User: How can a small helical binder grip a surface where greasy leucines and valines lie among charged and polar side chains? The target is the flagellar protein FliT from Halomonas.

Target sequence: MTSLNRGERTVTPIDVLRRYERLCELTRVMRTRAQERAWDELIDLQVHYVESVEKLAKSEKGLSFDIAQAERKVELLEEILENDLEVRQHLVERREVLDRQMQGTRNRQSLEQAYGASGRQRSPIHEL

Starting binder: MSERERILRELEESAEAQKELLERVRRGEIDMAEAAEEFKETSKRFAKAFFAYFNGSGPRPFQ

Backbone model:
């Protein structure tokens, strides 16, 4: 027991690994939704994904991981990156389907908005 | 270059950046702090391009 972080209840290396595990599970669900062409659900999952990544990056600051924890983190990160890459590739390959879905939504929004949409979109990314 | 082409290029580049990061992680060529930071960056880049595409910022949303 060399890590002081084992005694802390706020954020420990074990807590960070749990967050990596949850993030990995989220990417598995995202991959499945992309394979099923469930784009509306994927968009919602992407919002959670970005928020989780930001939280994870913050929670790691200043923490030390022992060798076994670091190796576990690499394994989890590897799967997260693989699943995320598959989602990105599906989107690139299926943009014509996505255009069709956006087409239906846009017609309603156009009638409703006129020109008031800039800056109000539901962007999952904000300046950090 | 059109707006759509710009967004598509961003999507493709973020996918390639993710692939590069994955390969470096697999080869053990990157420190974990660097990997986490790069992971955060590629995710933000991708999400930005992804939602720009869905929100009709592309060159032809439907008109």
């Amino acid at each position: 027991m060399t890590s002081l972080n084992r005694g802390e209840r706020t954020v420990t290396p074990i807590d960070v690994l749990r967050r990596y595990e949850r993030l990995c599970e989220l990417t598995r669900v995202m991959r499945t939704r992309a394979q099923e062409r469930a784009w509306d659900e994927l968009i919602d999952l992407q919002v959670h994904y970005v928020e989780s990544v930001e939280k994870l990056a913050k929670s790691e600051k200043g923490l030390s991981f022992d060798i076994a924890q670091a190796e576990r983190k690499v394994e989890l990160l590897e799967e997260i990156l693989e699943n995320d890459l598959e989602v990105r590739q599906h989107l690139v390959e299926r943009r014509e389907v996505l255009d069709r879905q956006m087409q239906g939504t846009r017609n309603r929004q156009s009638l409703e908005q006129a020109y008031g949409a800039s800056g109000r979109q539901r962007s999952p990314i904000h300046e950090l | 270059m059109s707006e759509r082409e710009r967004i598509l290029r961003e999507l493709e580049e973020s996918a390639e950046a993710q692939k590069e990061l994955l390969e470096r992680v697999r080869r053990g060529e990157i420190d974990m702090a660097e990997a986490a930071e790069e992971f955060k960056e590629t995710s933000k880049r991708f999400a930005k391009a992804f939602f720009a595409y869905f929100n009709g910022s592309g060159p032809r949303p439907f008109q």

Model: It has to cover nonpolar patches without burying charges that lack partners. Here the binder lays two helices against the helices of FliT. Nothing has been measured: structures and effects on binding are all predicted by a model.

User: The first trial changes the binder's phenylalanine 39 to arginine, lysine 44 to arginine, asparagine 55 to leucine and proline 59 to serine. Only Phe39, on the second helix, has steady contacts, including target Tyr49, Val53, Ile80 and Leu81. What is the predicted effect on binding?

Model: Decline. No reliable binding pose emerges. A charge in that nonpolar pocket is the likeliest cause, though the replacements are not tested separately here.

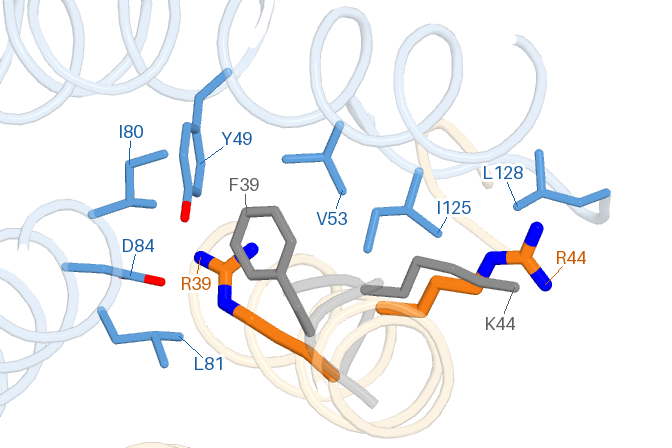
Phenylalanine 39 and lysine 44 to arginine, overlaid on the earlier pose near target Tyr49, Val53 and Leu81, with old side chains gray, new ones orange and target residues blue. The close-ups each come from a single predicted structure, whose polar contacts are dashed; the text goes by what most predictions agree on, which may be fewer bonds.

User: Next come serine 14 to tyrosine, lysine 40 to methionine, serine 57 to histidine and phenylalanine 62 to glutamate. Ser14 has a backbone hydrogen bond with target Arg88, Lys40 rests on target Val53 and Ala57, and the other two, in the tail, have no steady partner. Is this tolerated without loss of predicted affinity?

Model: No, predicted affinity falls, and the binder's placement becomes uncertain. Tyrosine might crowd Arg88, but no single replacement can be blamed.

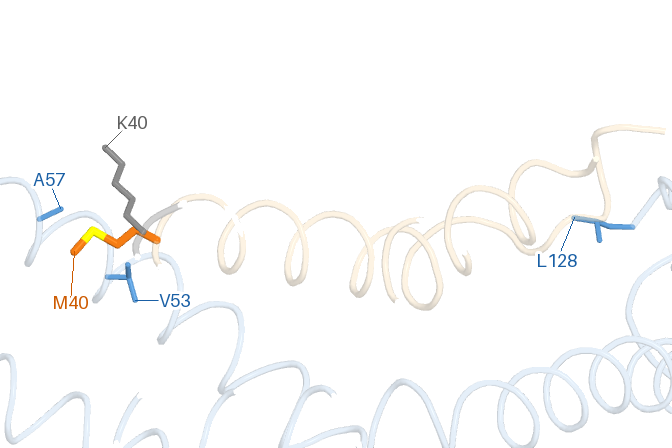
Lysine 40 to methionine, near target Val53 and Ala57.

User: Alanine 47 to isoleucine enlarges a second-helix residue touching target Val50. Is predicted binding up, down or flat?

Model: Flat. Isoleucine also reaches target Gln46, but binder Phe46 and Phe50 lose contact with that glutamine, so the changes may cancel.

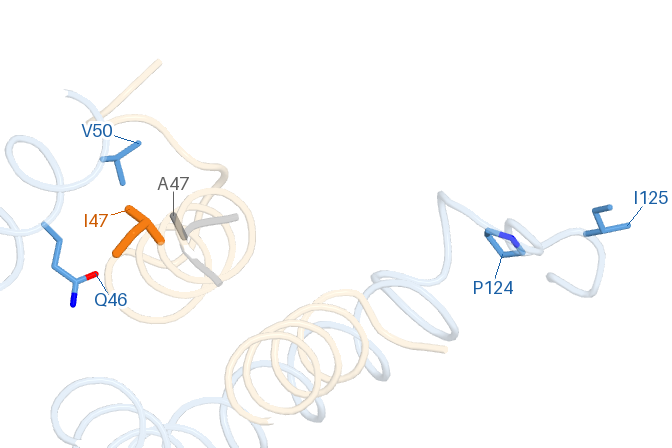
Alanine 47 to isoleucine, beside target Gln46 and Val50.

User: Binder Leu21, on the first helix, lies against target Leu81. Is leucine 21 to methionine predicted to bind better, worse or the same?

Model: About the same. Methionine only grazes Leu81, and binder Phe39 loses contact with target Leu23. Neither contact seems decisive.

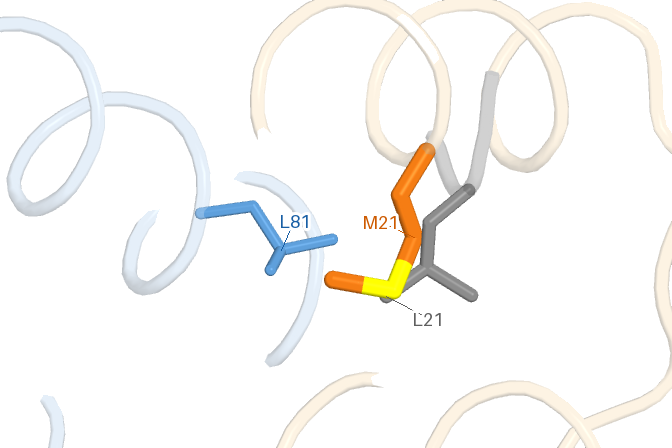
Leucine 21 to methionine, beside target Leu81.

User: Lysine 19 to serine shortens a side chain resting on target Leu85. What is the modelled consequence?

Model: None, or nearly so. The pose shifts and serine still touches Leu85, suggesting that lysine's length and charge are dispensable.

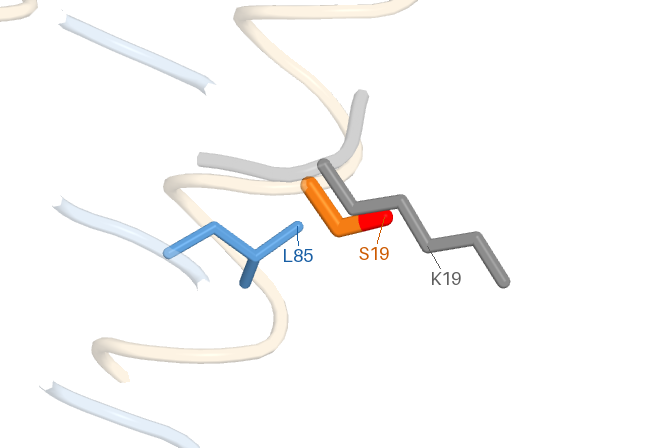
Lysine 19 to serine, beside target Leu85.

User: Phenylalanine 51 to serine removes a ring that covers target Ile43, Gln46 and Val47. Does predicted affinity survive?

Model: Yes, it is essentially unchanged, although serine makes no steady contact. The contacts don't explain this, and the starting design remains the best so far.

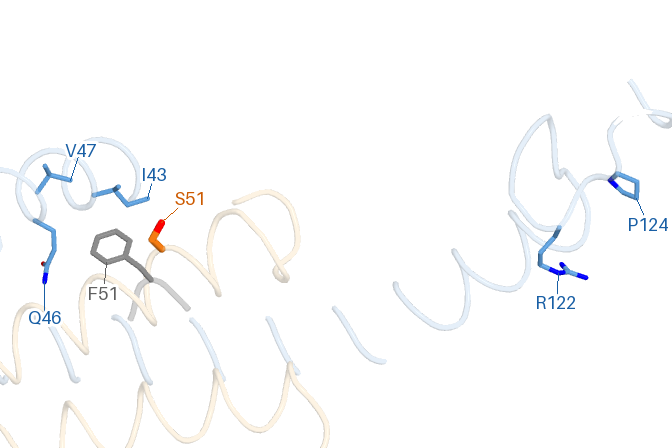
Phenylalanine 51 to serine, near target Ile43, Gln46 and Val47.

User: Now take arginine 4 to serine, glutamate 12 to lysine, lysine 19 to isoleucine and phenylalanine 54 to tyrosine. Arg4 and Glu12 brush target Asp99 and Val92, Lys19 touches Leu85, and Phe54 sits against target Trp39, Ile43 and Leu91. Up, down or flat in the prediction?

Model: Down, with no dependable pose. Lys12 might repel target Arg95, or the tyrosine hydroxyl might suit its greasy surroundings poorly; the trial cannot tell.

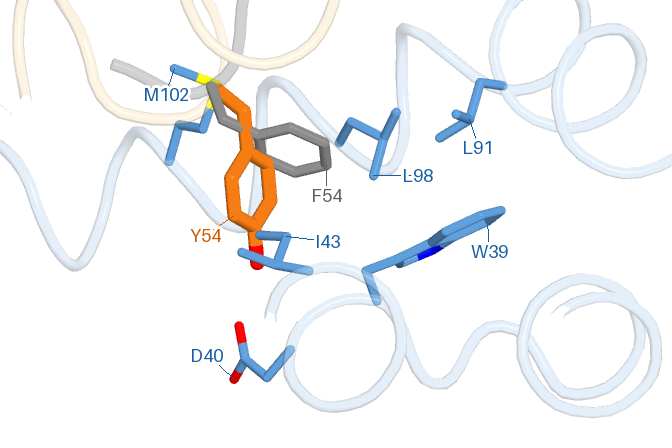
Phenylalanine 54 to tyrosine, overlaid on the earlier pose near target Trp39, Ile43 and Leu91.

User: Binder Phe46, midway along the second helix, contacts target Gln46, Arg88 and Leu91. With phenylalanine 46 to tryptophan, is computed binding better, worse or the same?

Model: Far better, and this becomes the best design so far. Tryptophan packs against Arg88 and Leu91. Its broader ring may cover them more fully, but it gains no new partner, so the contacts alone don't account for the improvement.

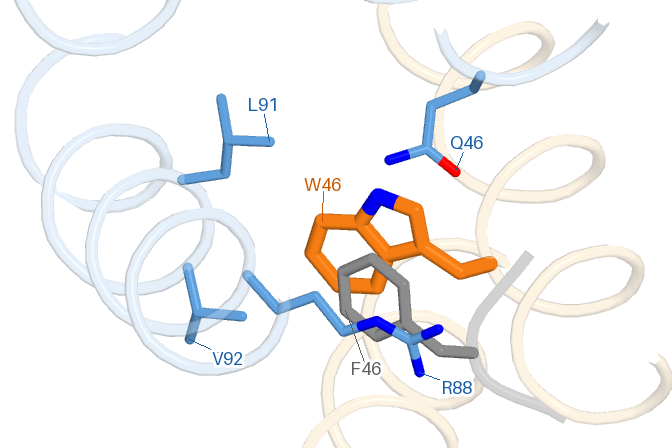
Phenylalanine 46 to tryptophan, among target Gln46, Arg88, Leu91 and Val92.

User: That design receives glutamate 12 to aspartate, glutamine 18 to tryptophan, alanine 35 to leucine and alanine 36 to glycine. Glu12 now forms a salt bridge with target Arg95, Gln18 lies on target Leu85 and Arg88, and the alanines skim target Leu77 and Ala57. A verdict on the predicted effect?

Model: Decline, and a large one, leaving no credible pose. Tryptophan could crowd the interface, aspartate could fall short of Arg95, and glycine could loosen the helix.

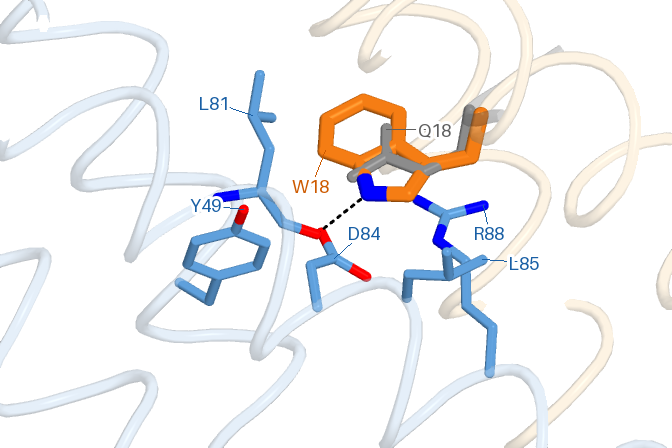
Glutamine 18 to tryptophan, near target Leu81, Asp84, Leu85 and Arg88.

User: What about valine 25 to threonine with phenylalanine 39 to proline? Both old residues touch target Leu81, and Phe39 also meets Tyr49, Val53 and Ile80. Is the pair predicted to be tolerated?

Model: No, predicted affinity drops sharply and the model cannot place the binder reliably. Proline probably disrupts the helix and vacates the pocket, while threonine brings a hydroxyl to a nonpolar contact.

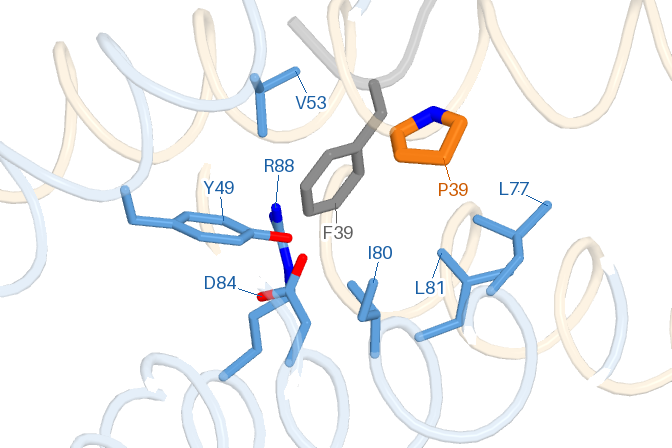
Phenylalanine 39 to proline, near target Tyr49, Val53, Ile80 and Leu81.

User: Leucine 11 to tryptophan enlarges a first-helix residue that just reaches target Val92. Does modelled binding go up, go down or stay flat?

Model: Far down. Tryptophan contacts target Leu91, Val92 and Arg95, but binder Val25 comes away from target Leu81. The ring may prop the helix up, so added contacts need not mean a better fit.

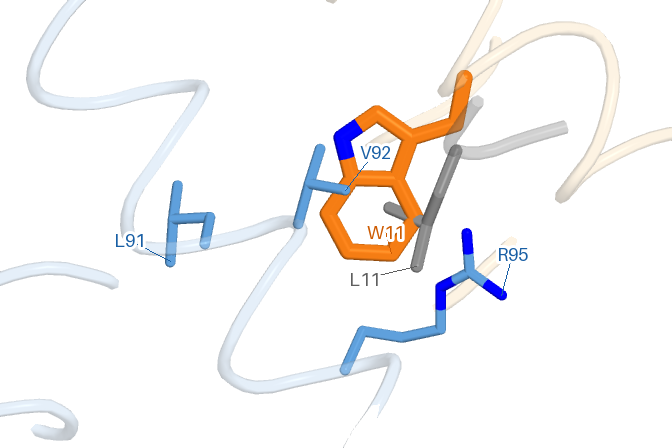
Leucine 11 to tryptophan, beside target Leu91, Val92 and Arg95.

User: Here phenylalanine 39 to arginine comes alone, in the pocket of target Tyr49, Val53, Ile80 and Leu81. Is the prediction better, worse or the same?

Model: Far worse, with no trustworthy pose. This replacement is enough by itself, probably because a charged group gives up its water for little return among nonpolar side chains.

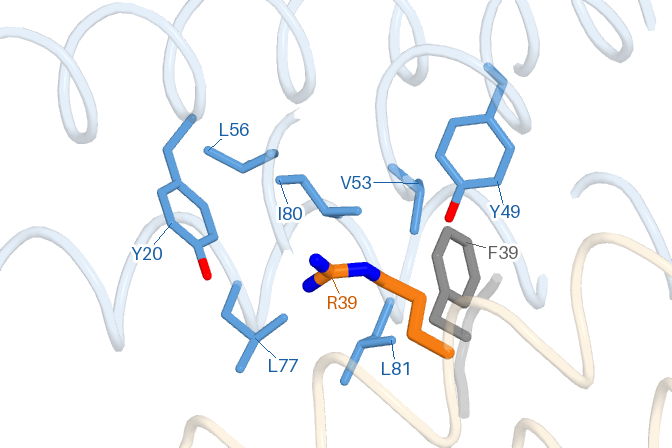
Phenylalanine 39 to arginine, among target Tyr49, Val53, Ile80 and Leu81.

User: Another trial combines methionine 32 to phenylalanine, phenylalanine 39 to glutamine, threonine 42 to alanine and proline 61 to valine. Met32 touches target Lys73, Val74 and Leu77, Phe39 fills its pocket, Thr42 grazes target Arg88, and Pro61 has no steady partner. What is predicted?

Model: Decline, a steep one, with the pose unresolved. Polar glutamine would fit the idea that position 39 needs a nonpolar side chain, though the other replacements may contribute.

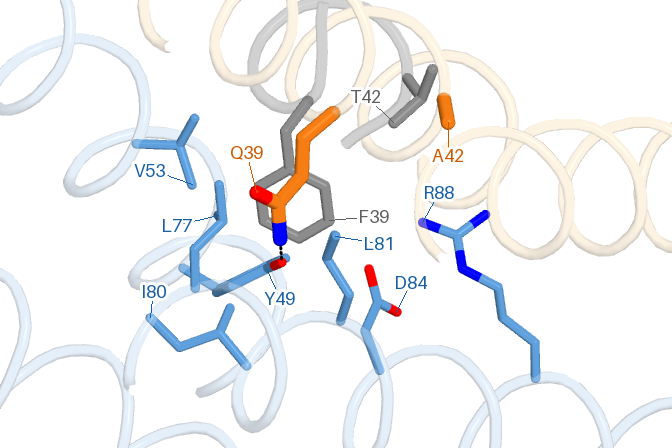
Phenylalanine 39 to glutamine and threonine 42 to alanine, near target Val53, Leu81 and Arg88.

User: Consider lysine 40 to leucine with proline 59 to glutamate. Lys40 now lies on target Val53 and Glu54, while Pro59 makes no lasting contact. Is computed affinity preserved?

Model: No, it falls. The pose shifts, Leu40 touches target Ala57 instead, and Glu59 brushes target Met102. Losing contact with Val53 and Glu54 may matter, but either replacement could be responsible.

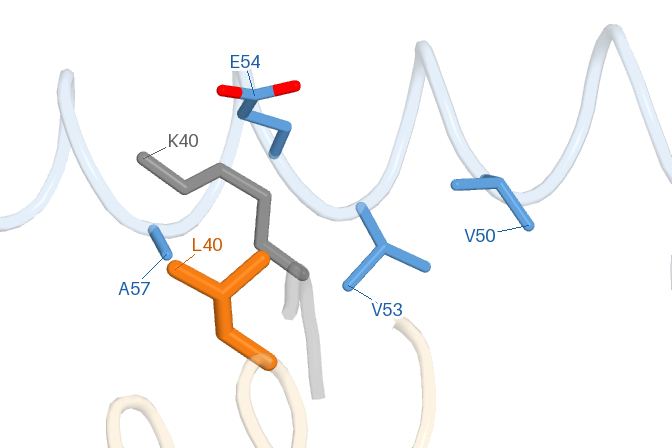
Lysine 40 to leucine, near target Val53, Glu54 and Ala57.

User: Next are alanine 36 to leucine and phenylalanine 50 to leucine. Ala36 hardly reaches target Ala57, and Phe50 sits on target Ile43 and Leu91. Up, down or flat for predicted binding?

Model: Far up, making this the best design so far. Leu36 spans target Tyr20, Ala57 and Glu60, while Leu50 keeps the ring's partners and adds target Gln46. Binder Glu12 also settles against target Val92. Filling space at position 36 is a plausible reason, but the credit belongs to the pair.

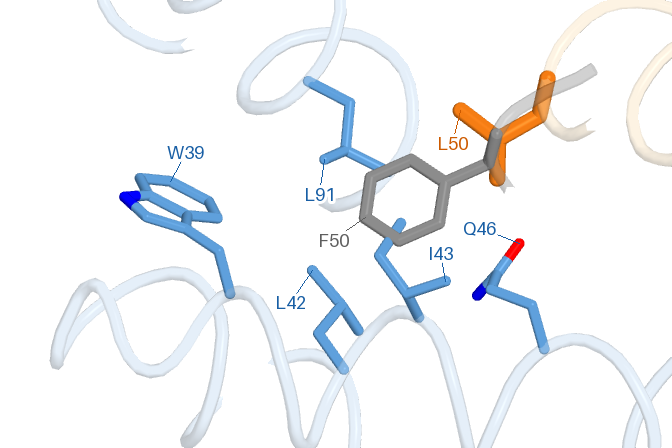
Phenylalanine 50 to leucine, among target Leu42, Ile43, Gln46 and Leu91.

User: Onto that go glutamate 12 to leucine, leucine 22 to phenylalanine, tyrosine 53 to isoleucine and proline 61 to isoleucine. Glu12 touches target Val92 and pairs with Arg95, and Leu22 contacts target Leu81 and Glu82. Tyr53 hydrogen-bonds to the Arg95 backbone and rests on target Leu98, while Pro61 skims target Asp40. Better, worse or the same, as modelled?

Model: Far worse, and no convincing pose remains. The new side chains can form neither the salt bridge nor the hydrogen bond to Arg95, which may explain it, though phenylalanine could also crowd Leu81.

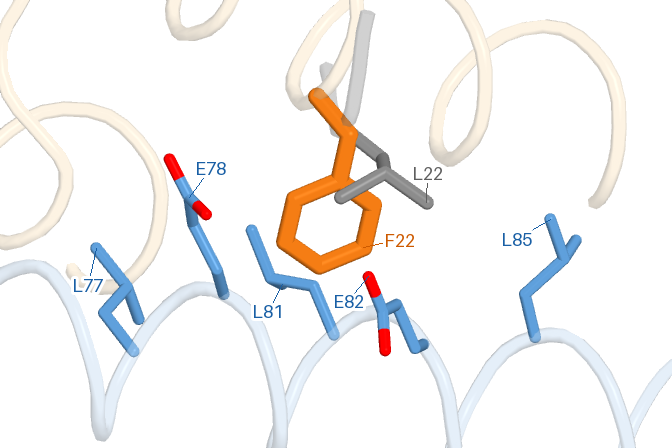
Leucine 22 to phenylalanine, overlaid on the earlier pose near target Glu78, Leu81 and Glu82.

User: Now come phenylalanine 39 to leucine, lysine 40 to tyrosine, tryptophan 46 to phenylalanine and alanine 47 to glycine. Phe39 occupies its pocket, Lys40 touches target Glu54, and Ala47 touches target Val50. Trp46 here hydrogen-bonds to target Gln46 and contacts Arg88, Leu91 and Val92. A verdict on the predicted consequence?

Model: Improvement, and all four carry forward. Leu39 keeps a smaller nonpolar footprint on target Val53 and Leu81, and Tyr40 covers Val50 and Glu54. Phe46 meets target Gln46, Val87, Arg88 and Leu91, while Gly47 grazes Gln46. Elsewhere, binder Leu11 reaches Leu91, and binder Gln18 gains hydrogen bonds to Arg88 and the Leu81 backbone. Smaller side chains may let the helices settle closer, but no replacement is isolated.

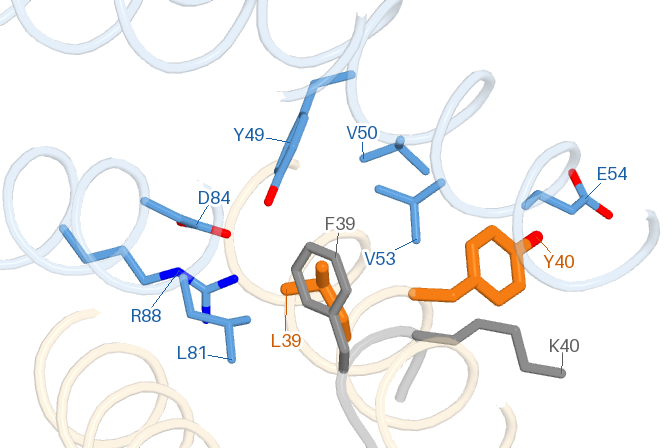
Phenylalanine 39 to leucine and lysine 40 to tyrosine, near target Val50, Val53, Glu54 and Leu81.

User: Then take arginine 4 to serine, serine 43 to aspartate, lysine 44 to glutamine and phenylalanine 62 to isoleucine. Arg4 brushes target Asp99 and Met102, and Lys44 brushes Val50. Ser43 touches target Tyr49, hydrogen-bonds to Arg88 and has a backbone hydrogen bond with Gln46. Phe62 now covers target Gln46, Val47 and Val50. Is this tolerated without predicted loss?

Model: No, predicted affinity decreases. Asp43 forms a salt bridge with Arg88 and a hydrogen bond with Tyr49, but sits near the like charge of target Asp84. Binder Ser14 loses a hydrogen bond to Arg88, Ser4 and Ile62 lack steady contacts, and Gln44 still brushes Val50. Repulsion and lost packing may outweigh the new bonds.

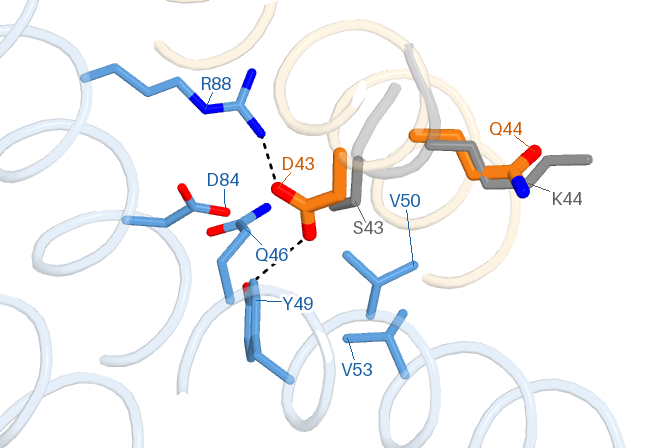
Serine 43 to aspartate and lysine 44 to glutamine, near target Tyr49, Val50, Asp84 and Arg88.

User: Which design is best overall?

Model: The one that differs from the start by Leu36, Leu39, Tyr40, Gly47 and Leu50. It is predicted to bind far better, with a confidently modelled interface.

Final binder: MSERERILRELEESAEAQKELLERVRRGEIDMAEALEELYETSKRFGKALFAYFNGSGPRPFQ

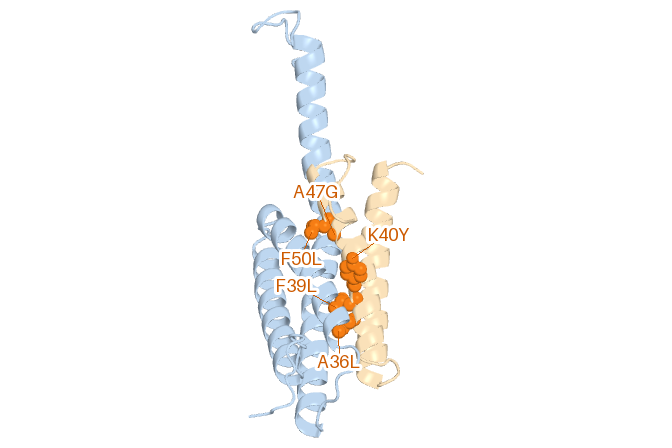
The final complex, with the target pale blue, the binder pale orange and side chains that differ from the start as orange spheres.

User: So what does this target want from a binder?

Model: The predictions favor a well-fitted nonpolar core. Binder position 39 takes leucine or phenylalanine against target Val53 and Leu81, with Leu22 and Val25 also covering Leu81 and Met32 and Leu36 extending toward target Tyr20. An aromatic ring at binder position 46, together with Leu50 and Phe54, surrounds target Leu91, and Tyr40 covers target Val50 and Glu54.

The favored design also supplies polar partners: binder Ser14, Gln18, Thr42 and Ser43 for target Arg88, Glu12 and Tyr53 for target Arg95, and Arg26 for target Glu82. Most of these choices are not tested singly. Binder positions 19, 21, 47 and 51 each accept a replacement with little predicted change.

The predictions argue most clearly against arginine at binder position 39 and tryptophan at 11. More tentatively, they disfavor proline or glutamine at 39, an acid near target Asp84, and removing the partners of target Arg95.